The target is the dihydrolipoyllysine-residue acetyltransferase component of the pyruvate dehydrogenase complex from Eubacteriales.

Target sequence: MAKVEINMPRFGAQMKEGKILNWMVSVGDHVEEDDGLLEVKAEKMDAEVESLYTGTVIEIIAKEGEVYPVGAVLGYMDAEDED

Starting binder sequence: DSTYEVGKFSIYVTELGNDAYFIVRKKVDSVSKETINEILSLGKRVKVFLEDGFIVVYFKKRHSEGEEAKKLIEKIMKILQ

Predicted structure:
Amino acid sequence: MAKVEINMPRFGAQMKEGKILNWMVSVGDHVEEDDGLLEVKAEKMDAEVESLYTGTVIEIIAKEGEVYPVGAVLGYMDAEDED
Amino acid sequence: DSTYEVGKFSIYVTELGNDAYFIVRKKVDSVSKETINEILSLGKRVKVFLEDGFIVVYFKKRHSEGEEAKKLIEKIMKILQ
């Protein structure tokens, strides 16, 4: 198990920040690689943020409706060892 | 953050935590639904946006998956050339 960050992604070339639209998971949830974690809105587009890891959500920091810069830590997961 | 110009493409790389985020961006007059679907078929994490006369292809990879990311960028550019 390794602690990994859930970060506000950059999915727009000029994107500087994004708004948390909704979390799709809660603390304690098990997620598989590629599962959706949250939706964010940047400028004129929305995106689902998917997990790169299989593991457990251990902390949600970012609050729905609030705006965070690209790179901000939105939460944490405990990532399982590969395979 | 890094930006690379490759032919008619702008490639943006952002490293955050253990992950890297990639944007492949090209100016287009139009893009067919078939082309968009071909790009989307490259993987679940691949997203396509249209932005002010540009097609924007976004994906993320683990920091350890650099070679896979490079190959994916090459595939995207080939589809969009």

Every structure and outcome here is a computed prediction, and nothing has been measured.

Q: Where does p.Tyr58Pro stand relative to the starting binder, our first baseline?

A: Behind it in predicted binding. The binder's Tyr58 sits in a strand and rests against target Arg10 and Phe11. Losing that ring may matter, but the variant cannot be placed reliably on the target, so the cause is uncertain.

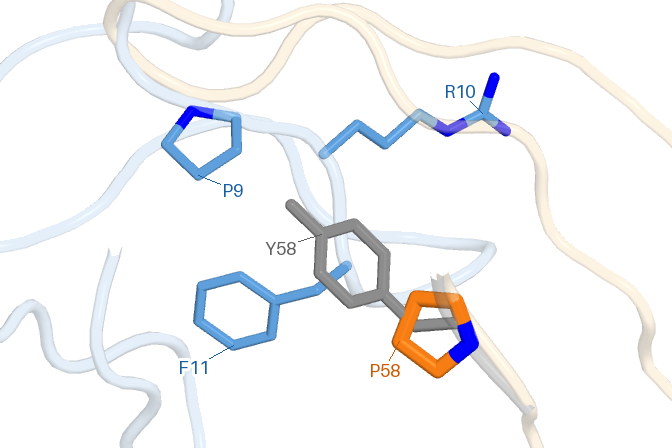
The p.Tyr58Pro variant overlaid on the baseline pose, with the old side chain gray, the new one orange, and target Pro9, Arg10 and Phe11 blue. Dashes in these pictures mark polar contacts in a single prediction; only those that persist from model to model count as bonds in the text.

Q: Do p.Arg25Leu and p.Arg45Leu together leave binding intact?

A: No, they are predicted to impair it. Binder Arg25 touches target Ala13, while the binder's loop residue Arg45 forms salt bridges with target Glu33 and Asp34. Leucine cannot pair with those charges, and no convincing complex emerges, though either mutation could be responsible.

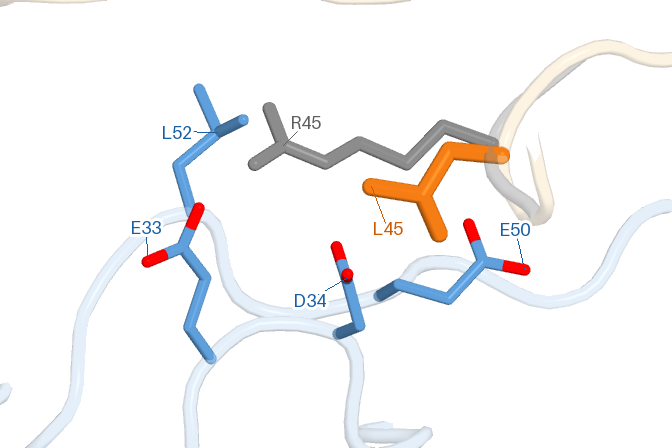
The p.Arg45Leu mutation overlaid on the baseline pose, near target Glu33, Asp34, Glu50 and Leu52.

Q: Does p.Arg45Ile alone damage the interface?

A: Yes, predicted binding suffers. The variant has no dependable bound arrangement. With Arg25 retained, this suggests that the target's acidic Glu33 and Asp34 need a positive partner, which a hydrophobic side chain cannot supply.

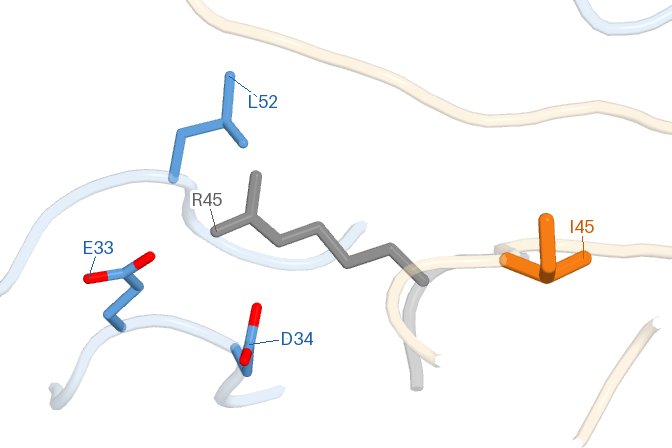
The p.Arg45Ile variant overlaid on the baseline pose, near target Glu33, Asp34 and Leu52.

Q: Suppose someone swaps in p.Arg62Phe. Is that an upgrade?

A: No, a predicted downgrade. Binder Arg62 pairs with target Glu33, hydrogen-bonds to the Leu52 backbone and leans on Leu52 and Tyr53. Phenylalanine could supply only the packing, which may be why its binding mode is unresolved.

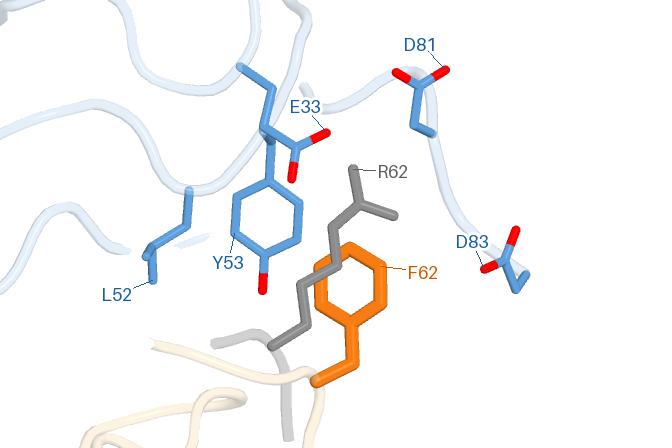
The p.Arg62Phe site with target Glu33, Leu52, Tyr53, Asp81 and Asp83.

Q: Where does a variant with p.Gly17Ile and p.Asp19Ser stand against the baseline?

A: Behind it in modelled binding. Binder Gly17 grazes target Glu5 and Asn7, and binder Asp19 hydrogen-bonds to target Tyr53. Crowding the glycine's loop or losing that bond could hurt, but there is no trustworthy pose to check.

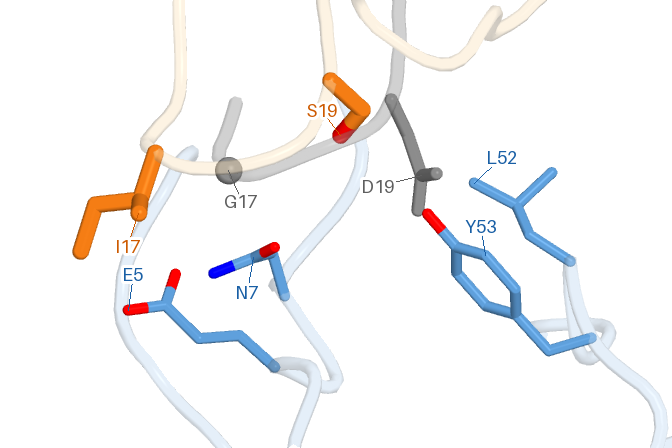
The p.Gly17Ile and p.Asp19Ser sites with target Glu5, Asn7, Leu52 and Tyr53.

Q: Does p.Val56Ala leave binding intact?

A: Yes, predicted binding is essentially untouched. Binder Val56 only brushes target Phe11, so alanine has little to lose. Binder Lys47 picks up contact with that ring, and binder Phe49 with target Ala47. The starting design remains the baseline.

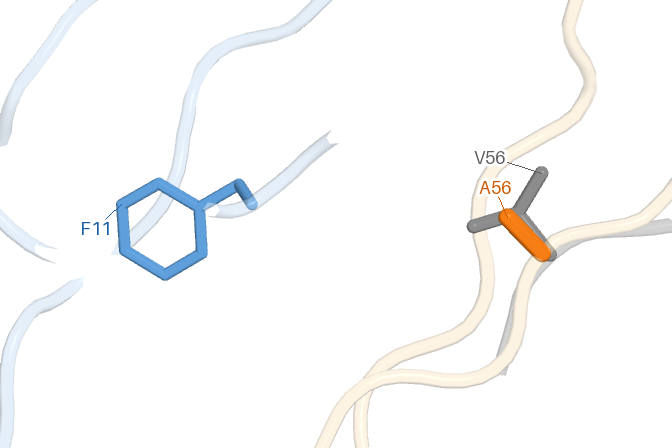
The p.Val56Ala site beside target Phe11.

Q: Can you tell me whether p.Tyr21Ser damages the interface?

A: It is predicted to benefit binding greatly, and becomes the baseline. Binder Tyr21 lies against target Pro9, whereas serine just grazes target Arg10, and binder Leu16 loses touch with target Gly71. These contacts don't explain the gain. Perhaps the bulky ring keeps the target's loop from settling against the binder's sheet.

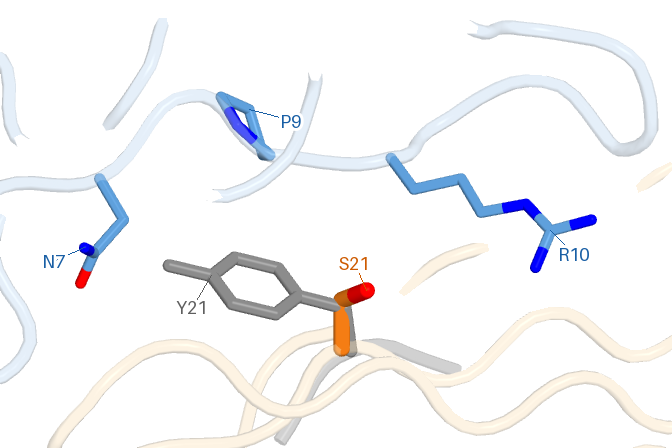
The p.Tyr21Ser site with target Asn7, Pro9 and Arg10.

Q: Suppose we add p.Lys60Gln. Is that an upgrade?

A: Yes, a computed upgrade, and it is carried forward. Glutamine keeps the lysine's contact with target Leu52 but gives up its hydrogen bond to the target's Glu50 backbone. The contacts offer no clear reason, although a neutral side chain may sit more comfortably beside leucine.

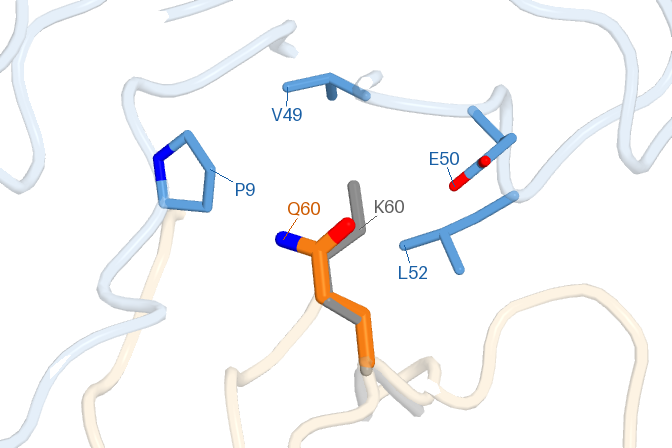
The p.Lys60Gln site with target Pro9, Val49, Glu50 and Leu52.

Q: Where does p.Tyr58Gln stand relative to this baseline?

A: Ahead in predicted binding, so it stays. Tyrosine offers packing against target Arg10 and Phe11. Glutamine still touches Phe11, and its amide hydrogen-bonds to the Arg10 backbone, plausibly anchoring that loop. Binder Lys47 also gains contact with target Phe11, and binder Gln60 with target Pro9.

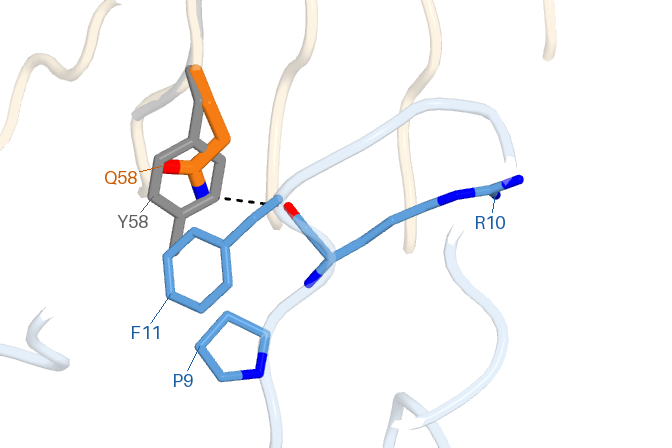
The p.Tyr58Gln site with target Pro9, Arg10 and Phe11.

Q: Does p.Met77Ile leave binding intact?

A: Yes, computed binding is about the same. This position lies in a binder helix, where neither side chain makes lasting contact with the target. The baseline keeps methionine.

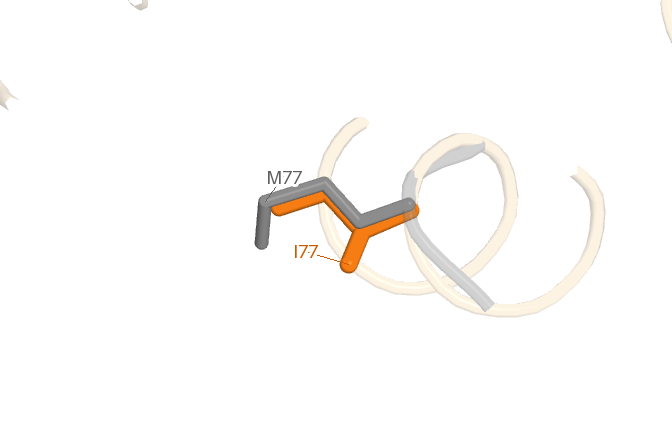
The p.Met77Ile site, with no target residue close enough to draw.

Q: Do p.Val56Glu and p.Glu65Gln damage the interface?

A: No, they are expected to benefit binding, and both join the baseline. Where valine skims target Phe11, binder Glu56 hydrogen-bonds to the target's Ala13 backbone. Binder Gln65 removes a negative charge near target Glu33, probably easing repulsion. Binder Arg62 also gains salt bridges to target Asp81 and Asp83, and binder Ser64 hydrogen-bonds to the latter. Neither mutation can take the credit alone.

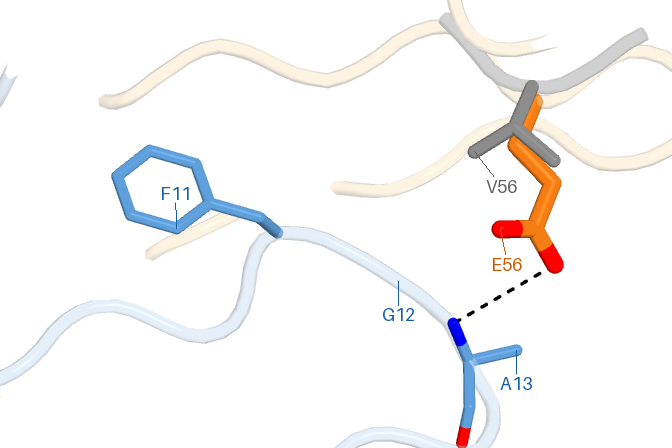
The p.Val56Glu site with target Phe11, Gly12 and Ala13.

Q: Would swapping in p.Arg62Trp be an upgrade?

A: No, a large predicted downgrade. Tryptophan nestles against target Leu52 and Tyr53 and hydrogen-bonds to the tyrosine, but forfeits arginine's salt bridges to target Glu33, Asp81 and Asp83. Binder Gln58 also loses its bond to the target backbone. As with phenylalanine, an aromatic ring seems a poor substitute for charge.

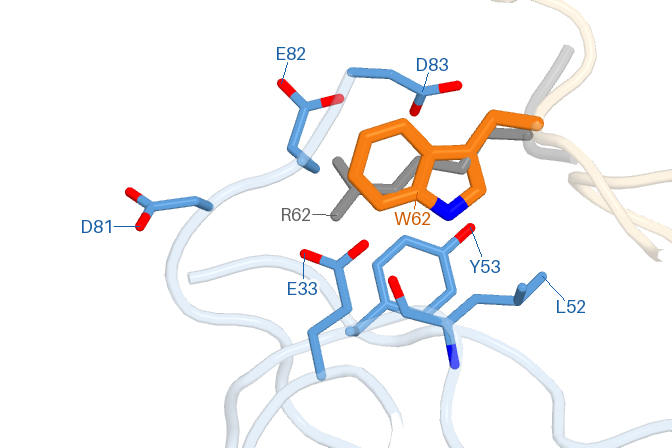
The p.Arg62Trp site with target Glu33, Leu52, Tyr53, Asp81 and Asp83.

Q: Where do p.Arg45Pro and p.Ser64Thr together put the binder?

A: Far behind the baseline in predicted binding. Neither new residue holds on to the target, so binder position 45 loses its bridges to target Glu33 and Asp34, and position 64 its bond to target Asp83. This fits the earlier Arg45 trials, though the threonine may contribute.

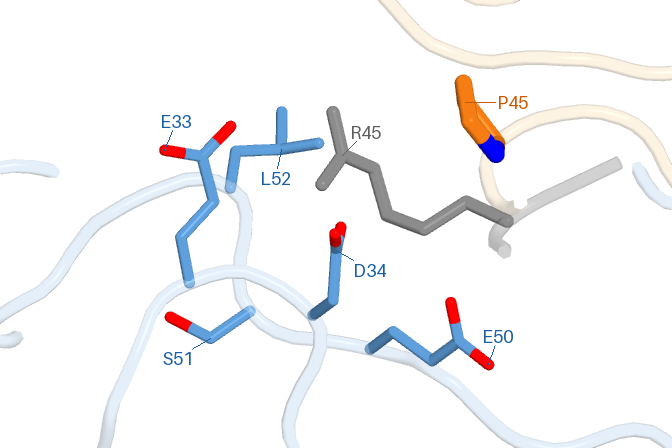
The p.Arg45Pro site with target Glu33, Asp34, Glu50 and Leu52.

Q: Do p.Glu51Ile and p.Gln58Pro leave binding intact?

A: Yes, and they improve predicted binding, so both are kept. Binder Ile51 touches target Lys44 without glutamate's salt bridge, and binder Pro58 stays against target Phe11 without glutamine's hydrogen bond. Gains elsewhere may compensate: binder Asp1 and Tyr12 engage target Arg10, and binder Asn18 reaches target Val4. Proline at 58 fares poorly in the first trial, so its effect may depend on the surrounding sequence, or Ile51 may outweigh a cost.

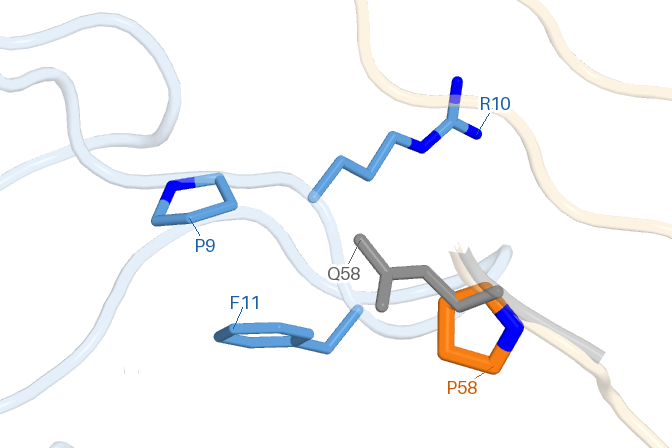
The p.Gln58Pro site with target Pro9, Arg10 and Phe11.

Q: Does p.Tyr12Phe damage the interface?

A: No, binding is expected to hold. Either ring lies against target Arg10 and Ala13, suggesting that the hydroxyl adds little. The baseline keeps tyrosine.

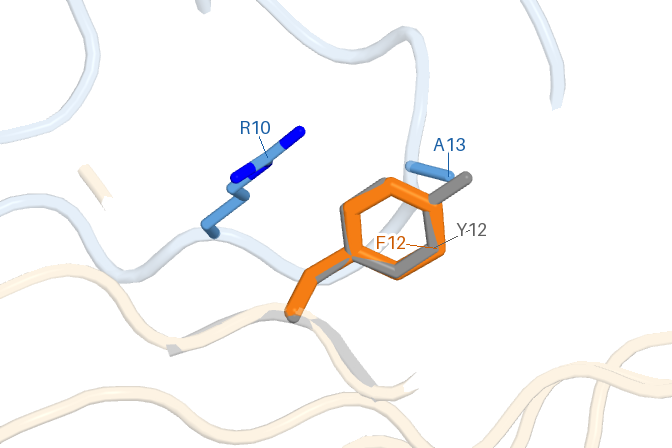
The p.Tyr12Phe site with target Arg10 and Ala13.

Q: Suppose someone swaps in p.Phe49Tyr. Is that an upgrade?

A: No, the prediction is more of a wash. Tyrosine preserves the contact with target Met45 and adds a hydrogen bond to the target's Asp46 backbone, which may merely replace one with water. Phenylalanine stays.

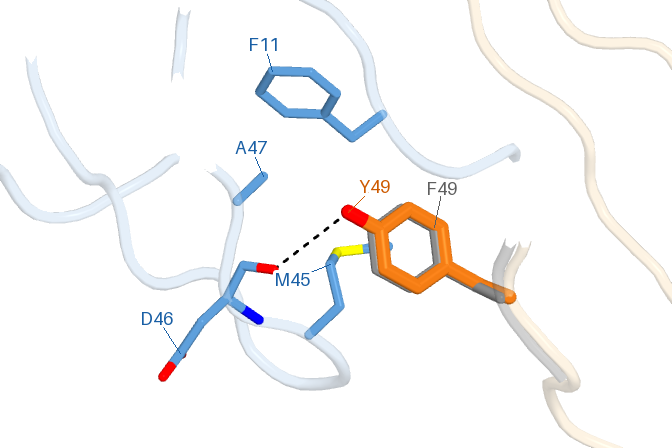
The p.Phe49Tyr site with target Phe11, Met45, Asp46 and Ala47.

The best design overall carries p.Tyr21Ser, p.Glu51Ile, p.Val56Glu, p.Tyr58Pro, p.Lys60Gln and p.Glu65Gln. Its interface is confidently modelled, and its predicted binding is far better than the starting binder's.

Final sequence: DSTYEVGKFSIYVTELGNDASFIVRKKVDSVSKETINEILSLGKRVKVFLIDGFIEVPFQKRHSQGEEAKKLIEKIMKILQ

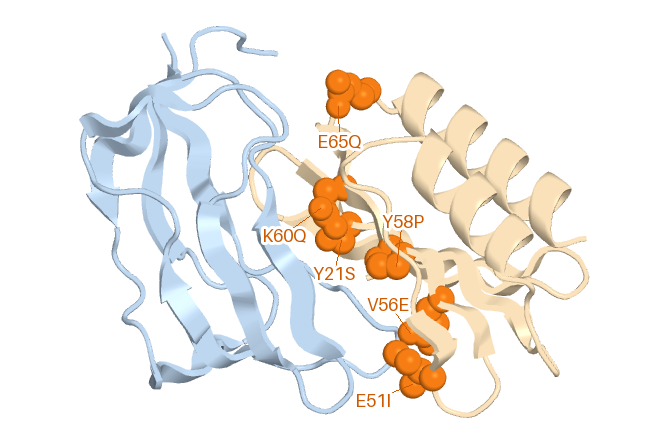
The final complex, with the target pale blue, the binder pale orange and side chains that differ from the start as orange spheres.

For this target, the predictions favor arginine at binder positions 45 and 62, facing the acidic patch of target Glu33, Asp34, Asp81 and Asp83. They disfavor hydrophobic or aromatic replacements there. Nearby, they prefer neutral glutamine at binder position 60, and also at 65 when paired with Glu56.

Along the target loop from Pro9 to Ala13, they favor a small serine over tyrosine at binder position 21, with Ser21 and Glu56 both bonding to the target backbone in the final model. Binder position 58 meets target Phe11 well as glutamine, or as proline alongside Ile51. Binder positions 12 and 49 accept either phenylalanine or tyrosine, a reminder that an extra hydrogen bond need not improve predicted binding.